The target was the YCII-related domain-containing protein from Fonsecaea.

Target sequence: MATAPPQKSEWLIVVHDLPDTADRRRELLPKHGEDRKNDPAGFWVFGGALLDEPALAGKPISMTGSCMLAYAESKEEILERLERDVLVTGKVWDWEKLQVYPFWRPARPSI

Starting minibinder: SELIKYFKKILKKLEKSMSELEVESLRVLIKKLEEVENDDSEEGEKERKELIKMIEDIILIAINW

Backbone model:
Amino acid sequence: MATAPPQKSEWLIVVHDLPDTADRRRELLPKHGEDRKNDPAGFWVFGGALLDEPALAGKPISMTGSCMLAYAESKEEILERLERDVLVTGKVWDWEKLQVYPFWRPARPSI
Amino acid sequence: SELIKYFKKILKKLEKSMSELEVESLRVLIKKLEEVENDDSEEGEKERKELIKMIEDIILIAINW
């Protein structure tokens, strides 16, 4: 039976890197970024790197994971995309501890 | 150097899409890299490598997150 059109919602994704993977993350990030830019338009709302301490201008940063917001029909859709990501297949992201949450954003921009 | 020119070009291209922290950090690091560009000691070489890595990490996140 036909139902209402599928609806998309926002999903917050948090994943930490496996130990001792910083160099591998650096090597794989360009491919990860290329693949992400070729995903369907509007799927990735934002993303960024998790750090082990707050960033300060002129100081080193130490990437320890990723946080993304995706716009998708289901958690399953997100898991299917993430499991083939080069950061998963290249053993950078700790897949077993991946966190995916339904998420509600206010309509106005952040400060 | 050609690398410093490249980093400055990338900063100019991306600065309107970067946060104030990203822009300020790149400006500070590029200036430090210029200051040690011609230091031929072991300490200078090590410092250049570290500065380049820090600059590249910021750019990698900005482009590829």
């Amino acid at each position: 039976m036909a139902t209402a059109p599928p609806q998309k919602s926002e999903w917050l994704i948090v994943v930490h890197d496996l130990p001792d993977t910083a160099d591998r993350r650096r090597e794989l990030l360009p491919k990860h970024g290329e693949d992400r830019k070729n995903d369907p338009a509007g799927f990735w709302v934002f993303g960024g790197a998790l750090l082990d301490e707050p960033a300060l201008a002129g100081k080193p940063i130490s990437m320890t994971g990723s946080c993304m917001l995706a716009y998708a029909e289901s958690k399953e859709e997100i898991l299917e995309r993430l499991e083939r990501d080069v950061l998963v297949t290249g053993k950078v992201w700790d897949w077993e501890k991946l966190q995916v949450y339904p998420f509600w954003r206010p309509a106005r921009p952040s400060i | 150097s050609e690398l410093i020119k490249y980093f400055k070009k990338i900063l100019k291209k991306l600065e309107k899409s970067m946060s104030e922290l990203e822009v300020e950090s790149l400006r500070v690091l590029i200036k430090k890299l210029e200051e040690v560009e011609n230091d031929d000691s072991e300490e200078g070489e090590k410092e250049r490598k570290e500065l380049i890595k820090m600059i590249e990490d910021i750019i990698l996140i900005a482009i590829n997150w």

All structures and binding outcomes here were computed, and none was measured.

V28I appeared beneficial to predicted binding. On the binder's second helix, valine had touched only G58 in a target loop, whereas isoleucine also reached the neighboring A57. Alanine and glycine leave the backbone exposed, and the extra carbon probably covered more of this shallow surface. The I28 design became the parent.

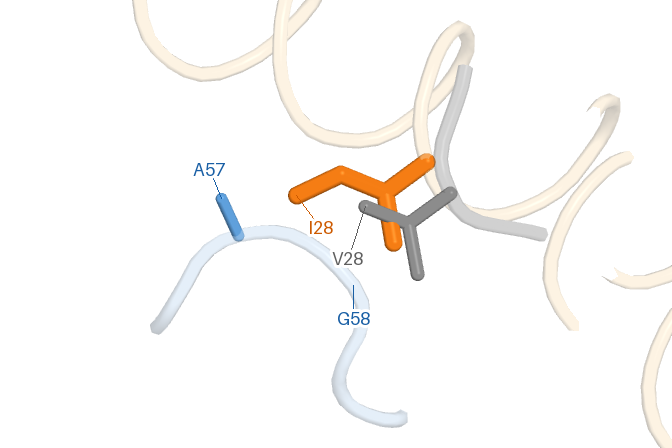
V28I beside target A57 and G58, with the old side chain gray, the new one orange and target residues blue. Throughout, dashed lines are the polar contacts of just the one model drawn; the description keeps to bonds found in a majority of the models.

Predicted binding with S25V+M54F+N64I worsened sharply. In the parent, S25 had hydrogen-bonded to the backbone of target G58, while M54 and N64, on the third helix, lay against target P60 and L29/G33 respectively. Valine cannot make serine's side-chain hydrogen bond, which may have mattered, but the variant could not be placed reliably and the cause remained uncertain. The parent was kept.

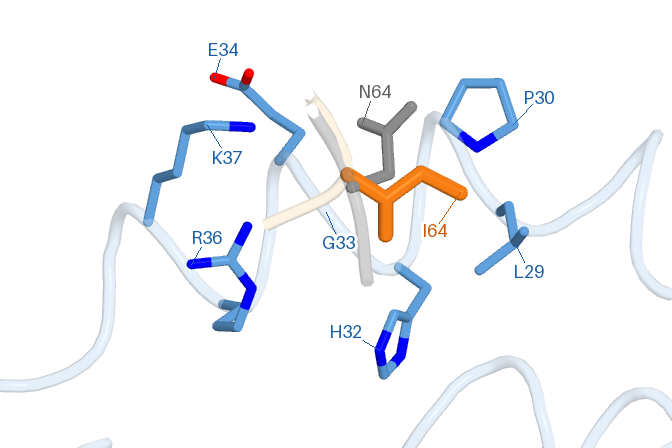
N64I laid onto the earlier design's pose, near target L29, P30, G33 and R36.

For I4V+E37S+N64F, predicted affinity improved. Binder positions 4 and 37 had no consistent target contact before or after. F64 kept asparagine's contacts with target L29 and G33, added P30 and E34, and made a backbone hydrogen bond to R36, although binder W65 lost target W44. A flat ring suits the open patch that a glycine leaves on a helix, making F64 a plausible contributor, though it was not tested alone. All three mutations were carried forward.

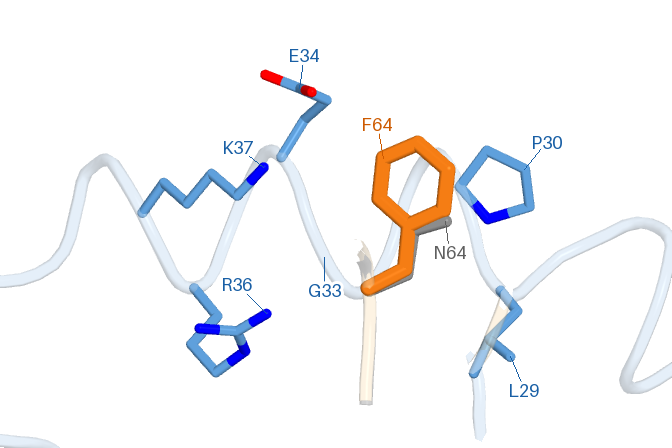
N64F with target L29, P30, G33, E34, R36 and K37.

My read on L21M+L60F+I63E was a probable large loss in predicted affinity. On the second helix, M21 retained target A55 and A57 but lost L56. On the third, L60 had rested against target R26 and P30, whereas F60 found no lasting contact, and E63 kept the backbone bond to target R36 but not K37. New contacts from binder W65 apparently could not offset the poorer nonpolar fit, and the parent stayed.

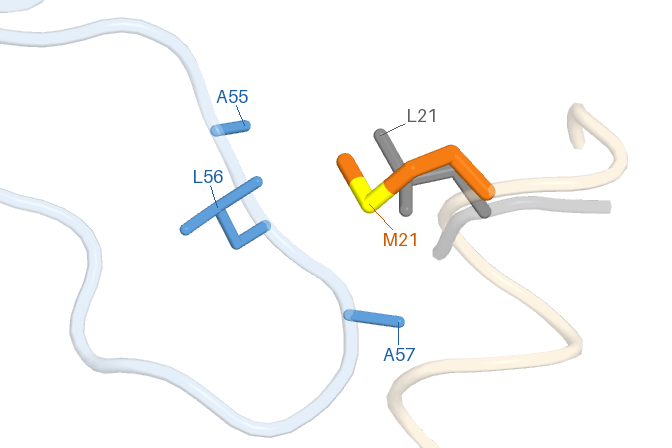
L21M beside target A55, L56 and A57.

D57V+L60F+I61M was evaluated, and the prediction was strongly unfavorable. Valine removed the salt bridge from binder D57 to target R26, and F60 touched target P30 but no longer R26. M61 exchanged target A49 for L29 while keeping M63. Giving up both charge pairing and packing at one arginine was a likely cost, and the mutations were dropped.

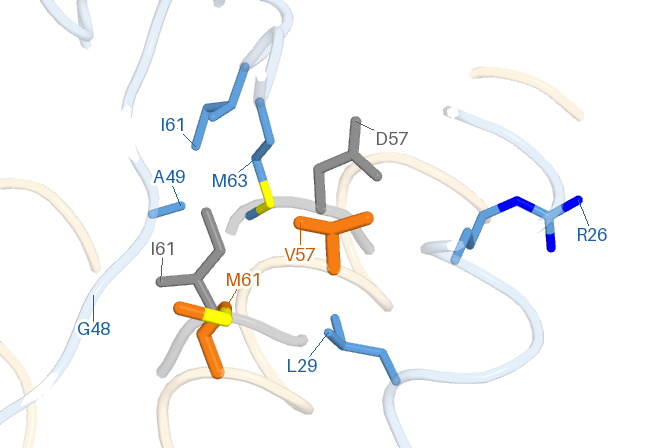
I61M and D57V with target R26, L29, A49, I61 and M63.

E24Q+K32R+F64L appeared highly detrimental to predicted binding. Q24 still lay against target A57, and R32 lost only lysine's glancing contact with target G58. L64 kept target P30 and G33 but gave up L29 and E34, while binder L60 slipped off target R26. Leucine may have been too small to replace the ring, so hydrophobicity alone was perhaps insufficient. The parent stood.

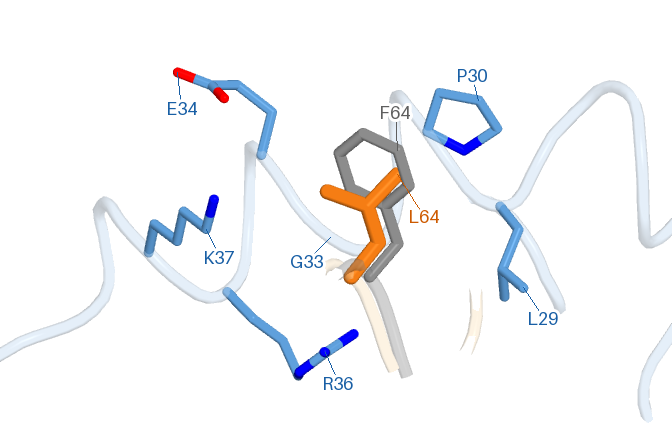
F64L with target L29, P30, G33, E34 and R36.

Modelled binding with S25N+E47R+F64N worsened greatly. N25 preserved the hydrogen bond to target G58, and binder position 47 stayed away from the target. Returning to N64 forfeited target P30, E34 and the backbone bond to R36, and binder L21 lost target L56. Reduced coverage of the target helix offered the clearest explanation, and nothing was kept.

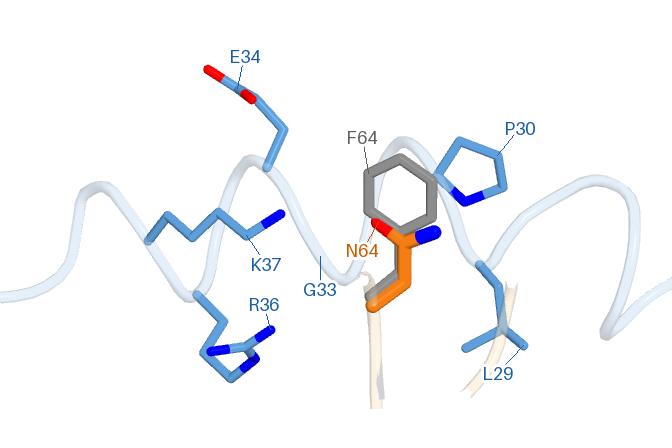
F64N with target L29, P30, G33, E34 and R36.

For S25R+L29F+K53H, predicted affinity was severely compromised, with no dependable bound arrangement. Binder S25 and L29 had both met target G58, and larger side chains may have crowded this close approach. Histidine could have eased the repulsion between binder K53 and target R26, but any such benefit was hidden. The parent remained.

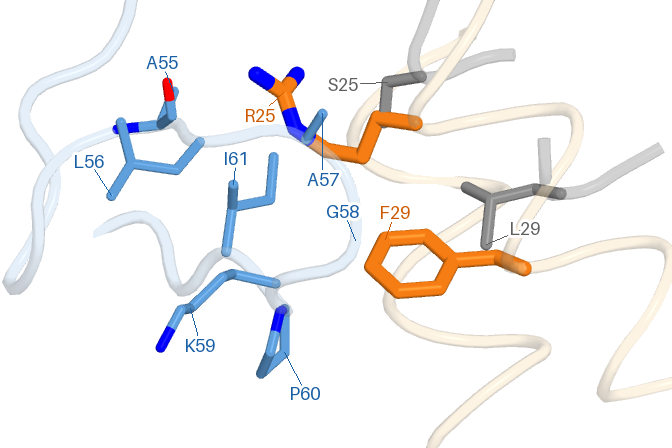
S25R and L29F beside target residues A55 through I61.

I read K9R as probably making no real difference to predicted affinity. The swap preserved a positive charge on the first helix, where neither side chain steadily touched the target. Binder I63 lost its backbone bond to target R36 without evident penalty. K9 was retained.

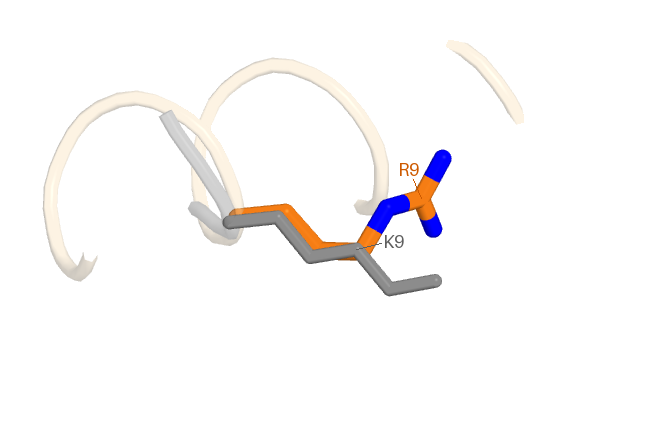
K9R, with no target residue close enough to be drawn.

I63L was evaluated, and the computed call was neutral. Near the end of the third helix, isoleucine had made backbone hydrogen bonds to target R36 and K37, whereas leucine only brushed them. Those bonds, and the exact branching of this side chain, therefore seemed to matter little. The parent kept I63.

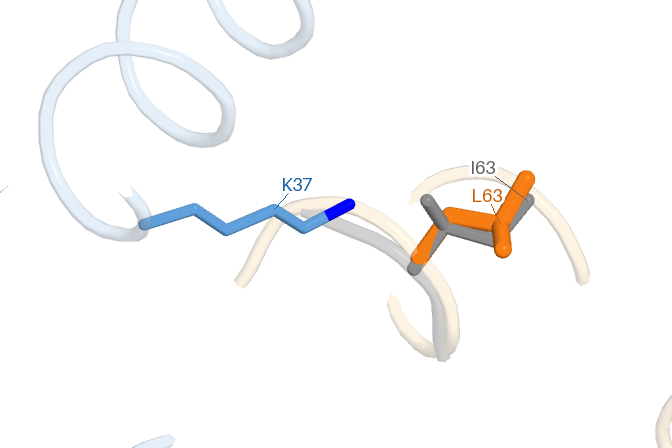
I63L beside target K37.

L21F+I61L+I63R appeared detrimental to predicted binding. F21 and L61 reached the same target residues as their predecessors, but R63 lost the backbone bonds and only grazed target R36. Binder K32 also came near target K59, and binder W65 lost target M68. Because I63L had shed the same bonds harmlessly, repulsion between positive charges or poorer seating of W65 seemed likelier causes. The design was set aside.

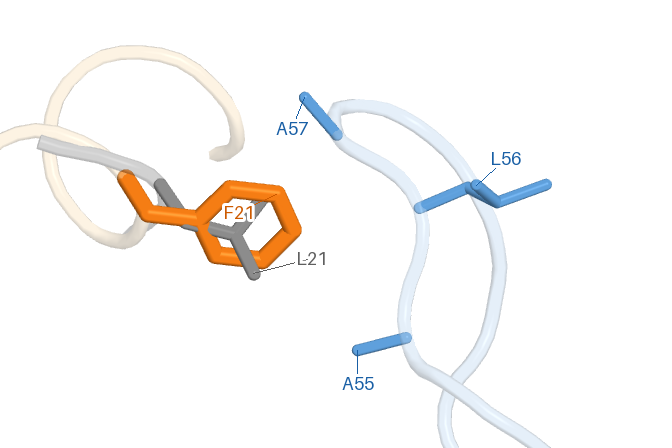
L21F beside target A55, L56 and A57.

Predicted binding with I28E+L60T+F64W fell steeply. E28 lost target A57, the contact that isoleucine had added, and brought a charge to a largely nonpolar patch. The shorter T60 touched target L29 in place of R26 and P30. W64 kept phenylalanine's packing partners and added target K37, but lost the backbone bond to R36. Broader contact there did not rescue the design, and the parent was unchanged.

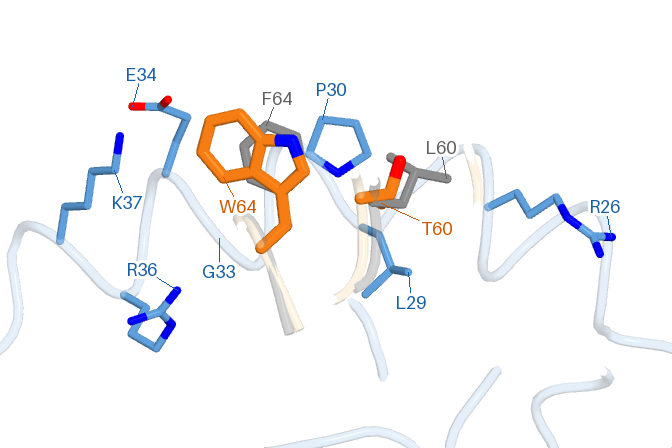
F64W and L60T with target R26, L29, P30, G33, E34 and R36.

For L21I+I63T+F64N, predicted affinity was compromised. I21 maintained leucine's contacts, and T63 kept the backbone bond to target K37 but not R36. N64 reached target L29 and P30 but lost G33, E34 and its own bond to R36. This again suggested that a small polar residue covered the helix less well than phenylalanine, and the parent was retained.

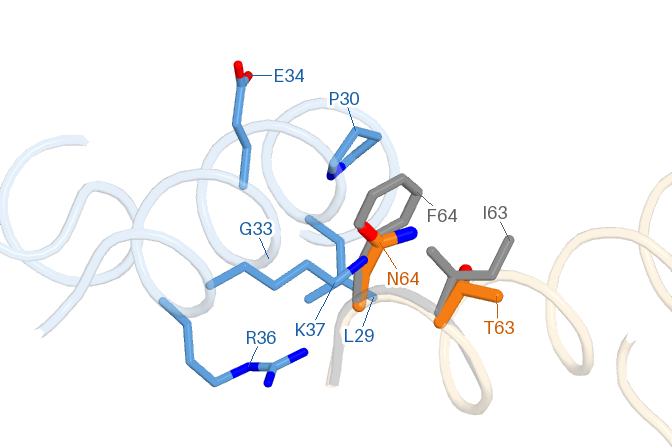
F64N and I63T with target L29, P30, G33, E34, R36 and K37.

My reading of D57M+L60E+F64W was a probable major loss in predicted affinity. No trustworthy complex emerged, so the new contacts were unknown. Methionine could not reproduce D57's salt bridge to target R26, and glutamate put a charge where leucine had covered target P30. Either might have unseated the third helix, and the design was discarded.

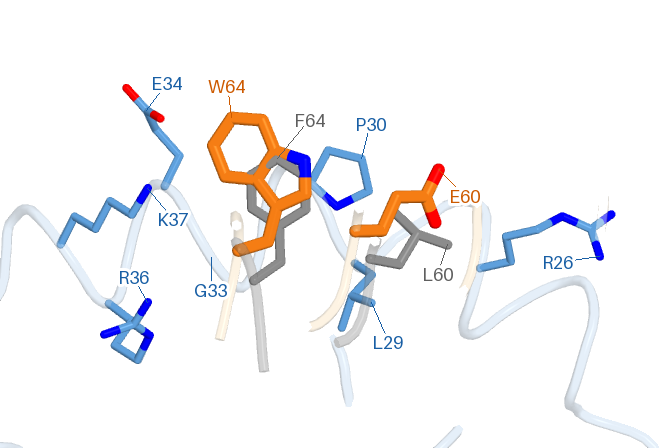
F64W and L60E with target R26, L29, P30, G33 and R36.

On evaluation, L21T+I28S+I63T drew a strongly unfavorable prediction. None of the new residues held a consistent target contact, and binder E24 also lost target A57. L21 and I28 had together covered the target loop from A55 to G58, so shrinking both to polar side chains probably released the second helix from it. The parent stayed.

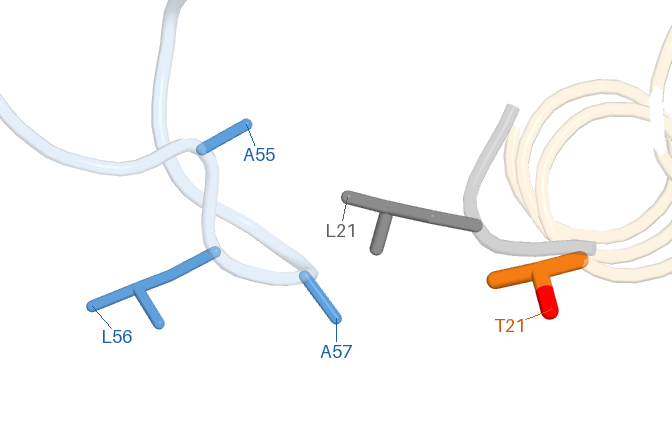
L21T beside target A55, L56 and A57.

K53R+I61A+I63L appeared beneficial to predicted binding. R53 remained near the like-charged target R26, but now lay against it and formed a salt bridge with target D23. A61 kept target M63 and gave up A49, while L63 kept the backbone bond to target R36. Binder I58 gained target I61, W65 gained target G48, and the backbone bond to target H32 passed from W65 to F64. With I63L neutral alone, the new charge pair or room freed by alanine probably helped, though their effects could not be separated. This became the parent.

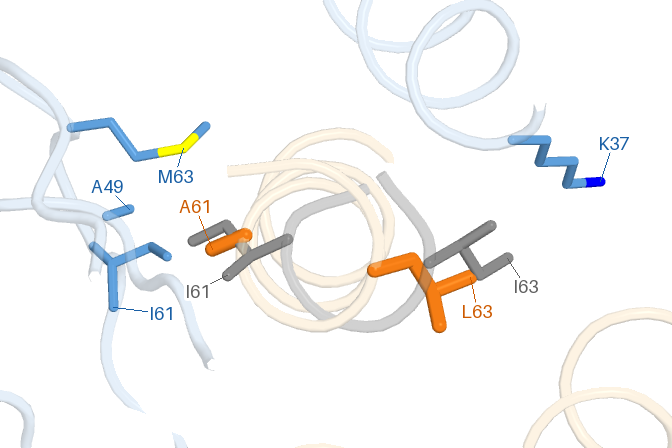
I61A and I63L with target K37, A49, I61 and M63.

Modelled binding with D57K+I58M+L60F worsened drastically, and the binder had no reliable placement. Lysine reversed the charge that had paired with target R26. I58 had touched target I61, and L60 had fitted against target R26, L29 and P30. Repulsion and a poorly fitting ring were plausible causes, and the parent was kept.

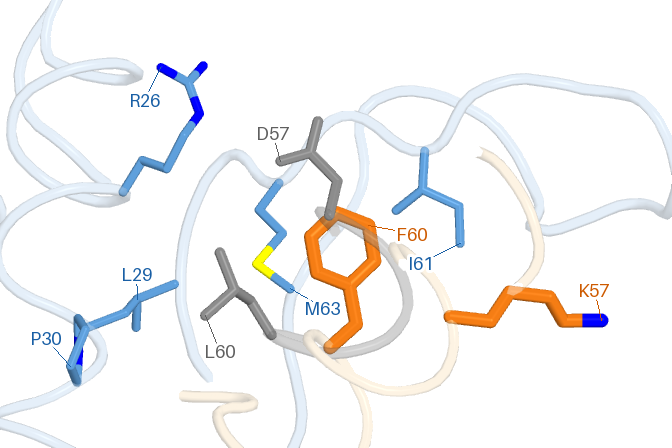
L60F and D57K with target R26, L29, P30, I61 and M63.

For E24N+L60I+W65E, predicted affinity was badly compromised. N24 only skimmed target A57, and I60 lost target P30. The terminal W65 had lain against target R36, the F46 to A49 strand and M68, with a backbone bond to S66. Glutamate replaced these with a salt bridge to target R25 and a backbone bond to R36, while neighboring binder residues also lost contacts. Charge pairing probably could not replace the broad indole ring, and the mutations were dropped.

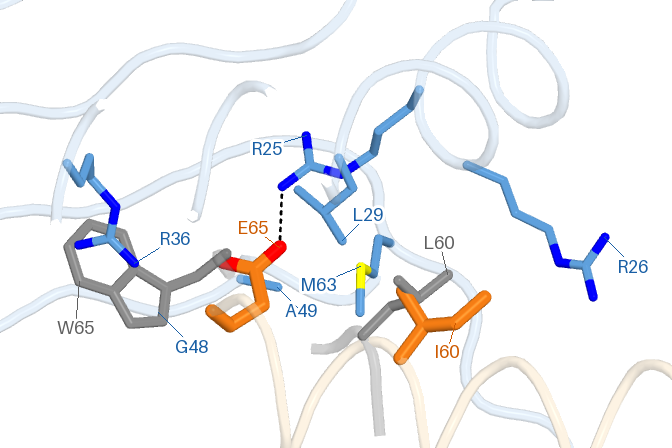
W65E and L60I with target R25, R26, L29, R36, G48 and A49.

The best design overall carried I4V+V28I+E37S+K53R+I61A+I63L+N64F. Its predicted binding was far better than the starting design's, and its interface was modelled with confidence.

Final sequence: SELVKYFKKILKKLEKSMSELEVESLRILIKKLEEVSNDDSEEGEKERKELIRMIEDIILAALFW

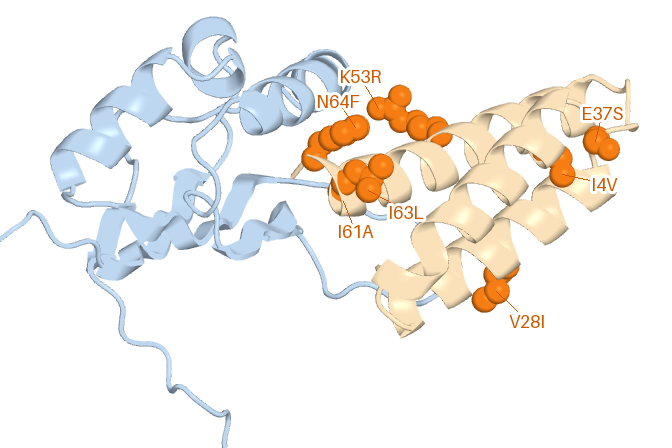
The final complex, with the target pale blue, the binder pale orange and side chains that differ from the start as orange spheres.

The predictions favored a binder that covered the target's A55 to G58 loop with nonpolar side chains, leucine at 21 and isoleucine at 28, with a small serine at 25 hydrogen-bonding to the loop's backbone. Around target R26 and D23, they favored complementary charges: binder D57 and E56 paired with the arginine, and R53 with the aspartate. Along the target helix, they favored leucine at 60 and phenylalanine over G33 at 64. The terminal tryptophan supplied broad contact with the target's strands, and a small alanine sufficed beside it at 61.

The changes to avoid, by these predictions, were small polar or charged residues at the nonpolar positions, bulk at 25, loss of the acid at 57, and replacement of L60 even by another hydrophobic residue. Only V28I was shown to help on its own, so the other preferences remained inferences from mutations made together.